Mutating a minibinder against an Acinetobacter MarR family regulator

The target was a transcriptional regulator of the MarR family from Acinetobacter, possibly a single domain of the full protein. Its site was mostly helical and mixed hydrophobic side chains with charged and polar ones.

Target sequence: MNIPTIQRFEEIKDILVYVAFSKHEVTSAELEEHVCDKTRSQLNLKLKALVQAGYLAFTKKRCTRLYVATDKTKQLFGVKA

The 70-residue starting minibinder: MSEFEELIEYYKDQLSEEVVELIKELYEVKNGKKKSKKSVKEIVEELEKAIKKNDNKIAAGLLIFIQAQP

In silico complex, binder last:
């Protein structure tokens, strides 16, 4: 068993669950505080990959990205409308 | 043992056989280990249906973890 591998998976899962169940748009600062102790740059790389794969989306407000889970992601995690 | 195989072994008691088989197929096709008439997209769609039936956050996470790999 490789603990770092499981930890990497759990981090991605926890980001997705947090964003999918949030009632508001989520910033990387909020994720860094509540979900993940990685650096902001490491977190932004994960968020970029999730956006590129179609599981997150974002809008910009001023210079800040505001993340939401796509409908596909919400359905996968069982988030009710 | 690959990173993916470690994840499946660790979580197998929380996954249905249908989900395990679909996740393995997706990984093998995506990594060029298996030639299939099904595209990656078709396998993903089948897996999404199976995941929604079971309401399984681990399975949903595994699908997305595989899909977000470079």
């Amino acid at each position: 068993m490789n603990i770092p591998t499981i930890q990497r998976f759990e981090e991605i899962k926890d980001i997705l669950v947090y964003v999918a169940f949030s009632k508001h748009e989520v910033t990387s600062a909020e994720l860094e505080e509540h979900v993940c102790d990685k650096t902001r740059s490491q977190l932004n790389l994960k968020l970029k990959a999730l956006v590129q794969a179609g599981y997150l989306a974002f809008t910009k407000k001023r210079c800040t990205r505001l993340y939401v889970a796509t409908d596909k992601t919400k359905q996968l995690f069982g988030v009710k409308a | 043992m690959s990173e993916f195989e470690e994840l499946i072994e660790y979580y197998k008691d929380q996954l249905s056989e249908e989900v395990v088989e679909l996740i393995k197929e997706l990984y093998e096709v995506k990594n060029g280990k298996k030639k299939s008439k099904k595209s990656v997209k078709e396998i993903v769609e089948e897996l999404e249906k199976a995941i929604k039936k079971n309401d399984n956050k681990i399975a949903a996470g595994l699908l997305i973890f595989i899909q977000a790999q470079p």

On the target, the site comprised an N-terminal stretch from N2 to F21, a middle patch from A49 to Y55, and a C-terminal stretch from K72 to G78. The binder's helix 1 lay against the first, its helix 3 against the last, and its helix 4 reached all three. All effects described here were judged from the interfaces of predicted structures, so structures and outcomes alike were computed rather than measured. A script made each variant by mutating the working design, meaning the best binder found up to that point.

The binder bearing I64E was predicted to stick to the target far worse than the starting design. In helix 4, I64 had nestled among target L16, Y55, L76 and F77. Glutamate gained a hydrogen bond to target T73 but lost F77, and that bond probably could not repay the cost of burying a charge among hydrophobic side chains.

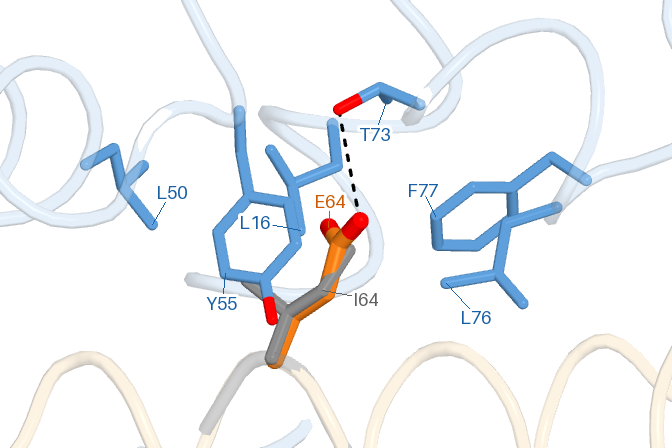
I64E is shown among target L16, Y55, T73, L76 and F77, with the old side chain gray, the new one orange and target residues blue. Only one of the repeated predictions is pictured each time, with dashes for its possible hydrogen bonds; the discussion ignores those that don't recur across predictions.

Together, G61E, F65I and Q69E pushed predicted binding sharply downward. In helix 4, G61 had grazed target F9 and F77, and F65 had rested against target R8, F9 and I12, while the loop residue Q69 hardly reached R8. The variant could not be placed reliably on the target, so its contacts offered no explanation.

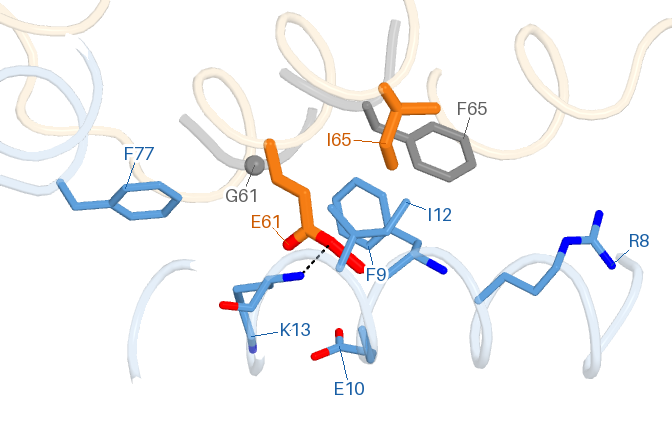
F65I and G61E are shown with target R8, F9, I12 and F77.

Following E6Y, E48Y and K52Y, the binder was expected to bind more weakly. In helix 1, Y6 made fuller contact with target N2 and reached target I6, and in helix 3, Y48 spread from target L76 to K72 and Q75. Nearby, Y52 lost the lysine's hydrogen bond to target Q75. The added aromatic contacts did not add up to a better interface.

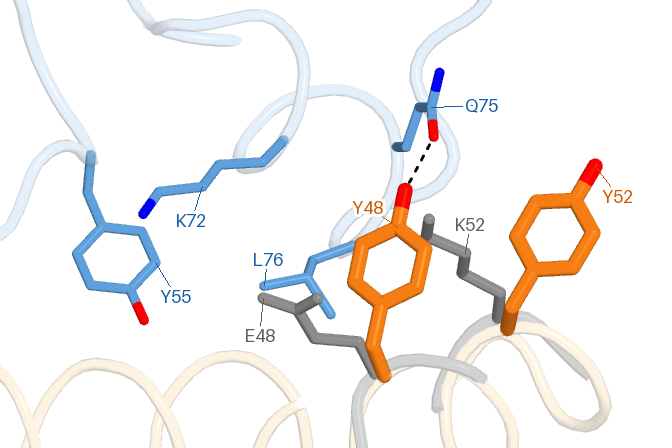
E48Y and K52Y are shown beside target K72, Q75 and L76.

The modelled interaction with the target benefited from E6I, G61T and A68V, and this variant became the working design. Where glycine had offered almost nothing, T61 lay against target F9, I12 and K13. Binder I6 settled against target N2, and V68 in helix 4 kept alanine's contact with target A49. Elsewhere, binder E48 and Q67 gained hydrogen bonds to target Y55, and E48 a salt bridge to target K72, although helix 4 lost some other contacts. Threonine plausibly filled a gap, but no mutation could be credited individually.

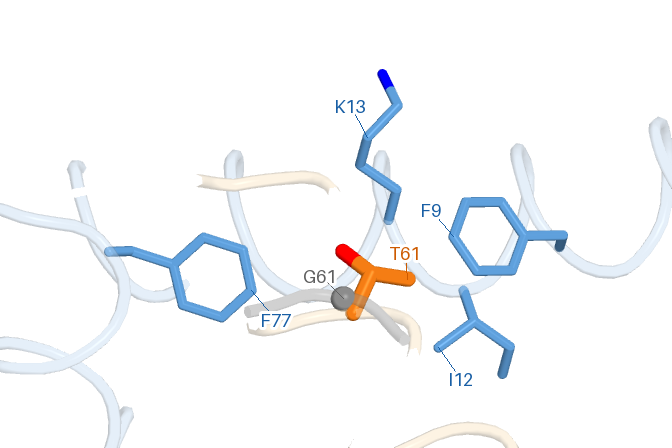
G61T is shown with target F9, I12, K13 and F77.

When D55P was assessed, its computed binding was stronger than the working design's, and it too was carried forward. In the loop before helix 4, aspartate had only brushed target L76 and G78. Proline sat against G78, and binder L63 regained a contact with target L76. Proline restricts the backbone, so it may have steadied the loop in a suitable shape.

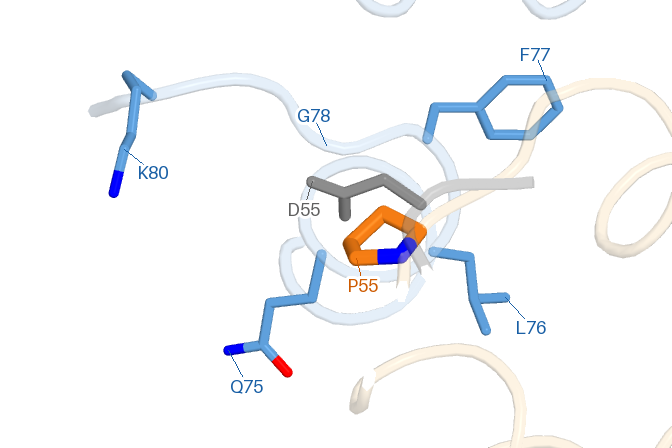
D55P is shown near target L76, F77 and G78.

With E3Q, P55W and N56V, the binder was predicted to hold the target far less well. In helix 1, Q3 exchanged a salt bridge with target R8 for a hydrogen bond. W55 added contact with target F77 and a hydrogen bond to the backbone of target Q75, but V56 lost the backbone hydrogen bond that had joined the loop to target L76. Binder E48 also lost its polar contacts. Either the missing charge or a rearranged loop could have contributed.

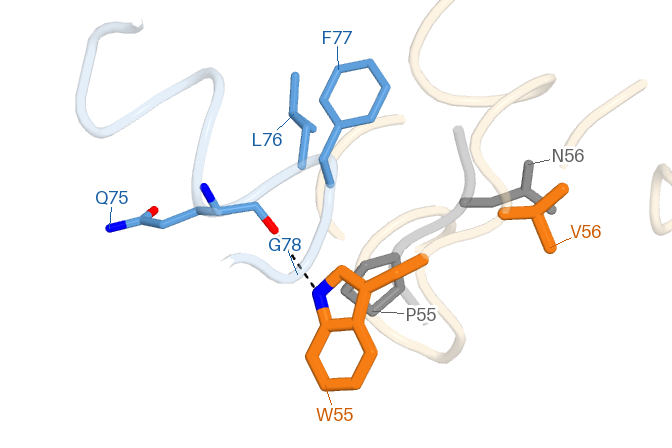
P55W and N56V are shown along target Q75, L76, F77 and G78.

K52F moved predicted binding essentially nowhere, and the working design kept its lysine. Phenylalanine gave up the hydrogen bond to target Q75 but still leaned on Q75 and L76, suggesting that the bond was dispensable while the packing remained.

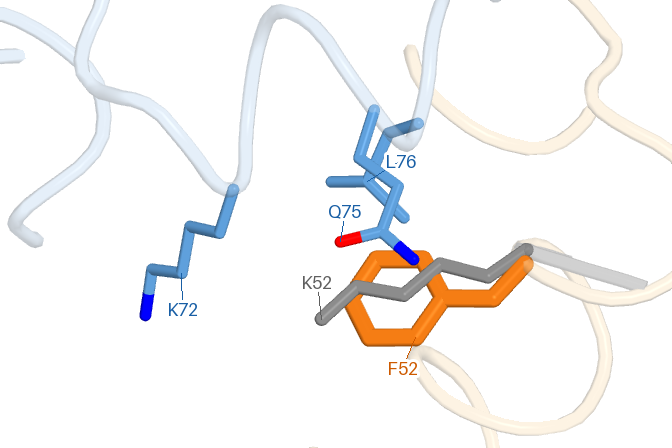
K52F is shown beside target K72, Q75 and L76.

After Y11F, the binder was modelled as binding about as strongly as before, and the mutation was not kept. Removing the hydroxyl from this helix 1 residue removed a hydrogen bond to target E10, while the ring stayed against target F9. The hydroxyl apparently added little.

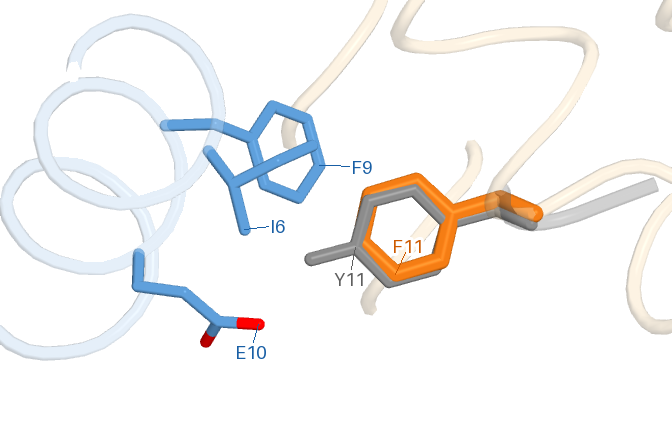
Y11F is shown with target I6, F9 and E10.

The predicted interaction suffered greatly under I51W, K57H and L62K. I51 in helix 3 had touched target L76. In helix 4, K57 had lain along target V17, F21 and F77, a reminder that much of lysine is hydrocarbon, and L62 had met target F9. No trustworthy arrangement of the complex emerged, leaving crowding by tryptophan or a charge beside F9 as guesses.

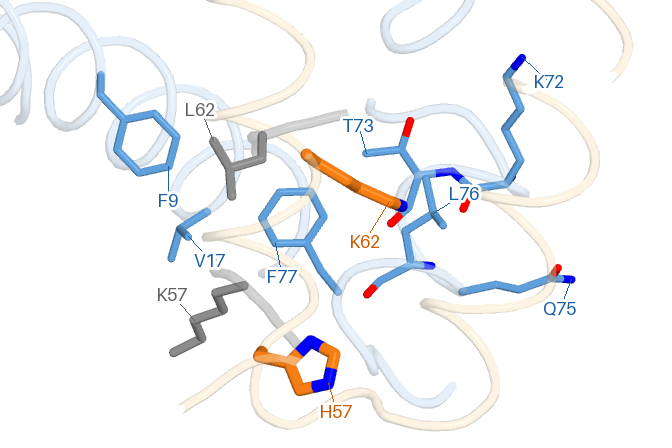
L62K and K57H are shown laid onto the earlier design's pose, with target F9, V17, L76 and F77.

Assessed against the working design, the variant with E48L, Q67K and V68P was expected to bind far less strongly. L48 still touched target L76 but could not bond to target Y55 or K72. In helix 4, K67 also lost its hydrogen bond to Y55, and P68 left target A49 and merely skimmed A53. Proline may also have distorted the end of the helix.

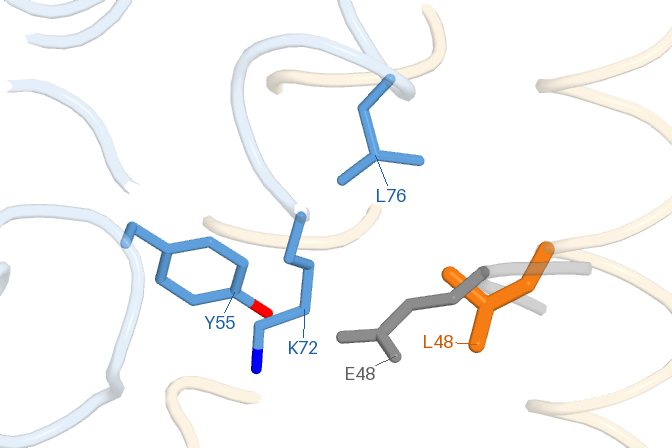
E48L is shown among target Y55, K72 and L76.

The binder bearing K52Y was predicted to stick about as well as the working design, which stayed unchanged. Like phenylalanine, tyrosine rested against target Q75 and L76 without the hydrogen bond. This hinted that K52Y alone had not caused the decline of the triple tyrosine variant, although the surrounding design had since changed.

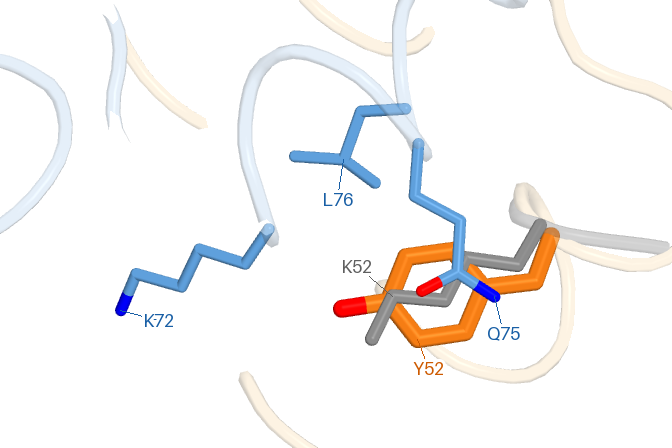
K52Y is shown next to target K72, Q75 and L76.

I6Q basically left computed binding where it was and was not adopted. The binder's isoleucine had contacted target N2 and I6, whereas glutamine only grazed target M1. Binder E3 and L7 gained contacts with target T5 and I6, respectively. Either these compensated or position 6 mattered little.

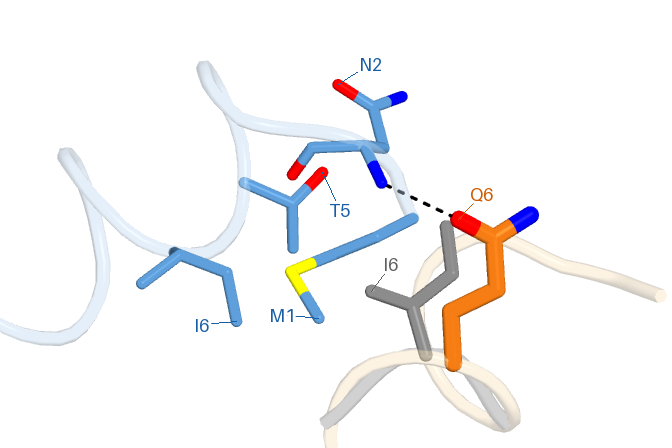
Binder I6Q is shown with target M1, N2, T5 and I6.

Following P55G, K57R and T61V, the binder was predicted to bind more weakly. G55 lost proline's contact with target G78, R57 kept the same partners as lysine, and V61 exchanged target I12 for F77 while retaining F9 and K13. A more flexible loop would fit the earlier gain from proline, but the three effects could not be separated.

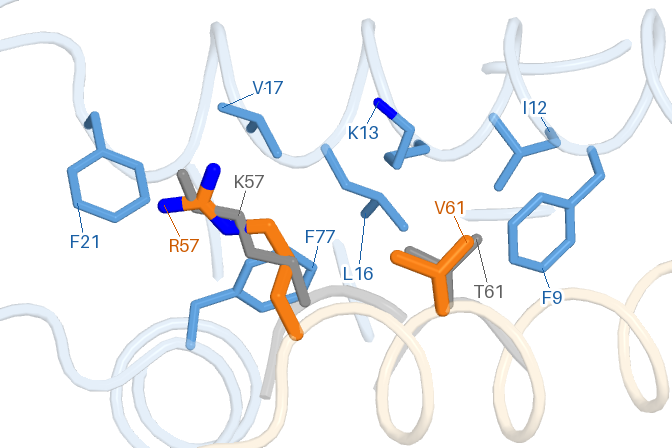
T61V and K57R are shown with target F9, I12, K13, V17, F21 and F77.

The modelled interaction suffered with E3D, L7N and A60G. The shorter D3 formed a hydrogen bond to target T5 but no salt bridge to R8. Further along helix 1, N7 touched target I6 in place of leucine's T5 and F9. In helix 4, G60 scarcely reached target L76 and F77, where alanine's methyl group had fitted. Any of these losses might have mattered.

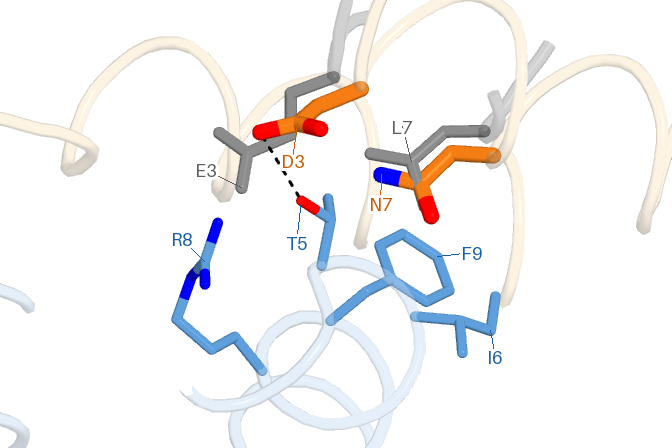
L7N and E3D are shown facing target T5, I6, R8 and F9.

For the variant with Y11N, I64D and F65E, computed binding came out far weaker than for the working design. The original side chains had together covered target R8, F9, L16 and Y55, and the variant had no dependable placement to compare. Two acids facing a largely hydrophobic surface were a likely burden, consistent with I64E.

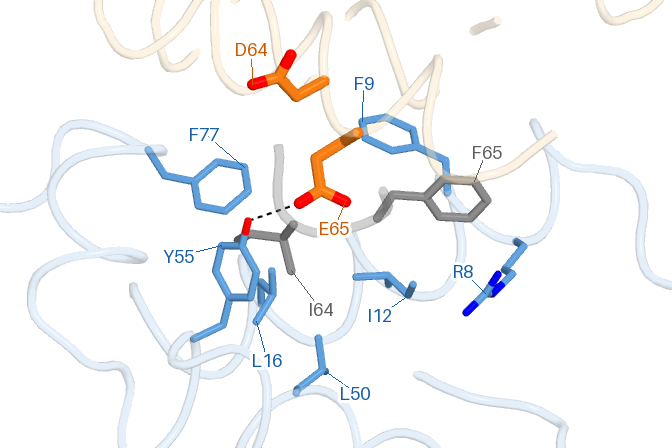
F65E and I64D are shown with target R8, F9, L16 and Y55.

Carrying I64A, the binder was expected to stick less well than the working design. Alanine kept contact with target Y55 but fell short of target L16. Since this mutation introduced no charge, it suggested that hydrophobic bulk at position 64 was useful in itself.

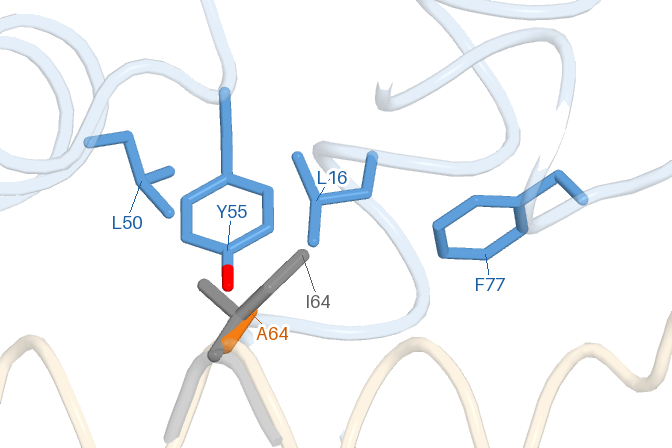
I64A is shown among target L16, L50, Y55 and F77.

In combination, I6S, Y11H and Q67M pushed predicted binding downward. S6 touched target M1 instead of N2 and I6, and H11 kept target F9 but lost the bond to E10. M67 made only glancing contact with target Y55, which lost its hydrogen bonds from both binder positions 48 and 67. Because positions 6 and 11 had tolerated other substitutions, the losses at Y55 were a plausible but unproven cause.

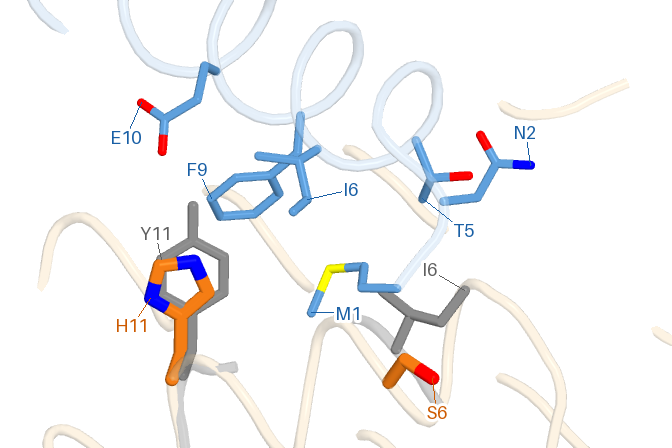
Y11H and I6S are shown with target M1, N2, I6, F9 and E10.

The best design overall carried E6I, D55P, G61T and A68V. It was predicted to bind far better than the starting design, with a confidently modelled interface.

Final sequence: MSEFEILIEYYKDQLSEEVVELIKELYEVKNGKKKSKKSVKEIVEELEKAIKKNPNKIAATLLIFIQVQP

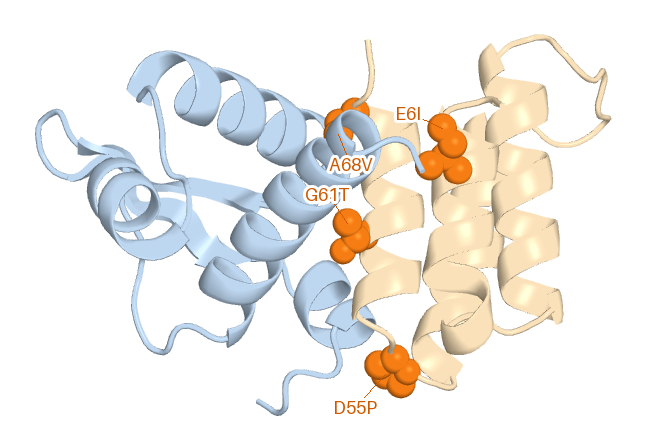
The whole final complex is shown with the target pale blue, the binder pale orange and the side chains that differ from the start as orange spheres.

The predictions favored a binder whose helix 4 covered the target's hydrophobic residues, notably F9, L16, Y55, L76 and F77. Single mutations gave the clearest support to a bulky hydrophobic side chain at binder position 64 and to proline at loop position 55. Grouped mutations pointed less certainly to a compact threonine at 61, to packing by binder L7, I51, K57, A60, L62 and F65, and to keeping several polar links. These ran from binder E3 to target R8, from binder E48 to target K72 and Y55, from binder Q67 to target Y55, and from the backbone of binder N56 to that of target L76.

There was more freedom at binder positions 6, 11 and 52, which accepted glutamine, phenylalanine and an aromatic ring, respectively. The predictions went against charging or shrinking position 64, and against combinations that put new charges on the contact face of helix 4, replaced the loop proline, or removed the hydrogen bonds to target Y55.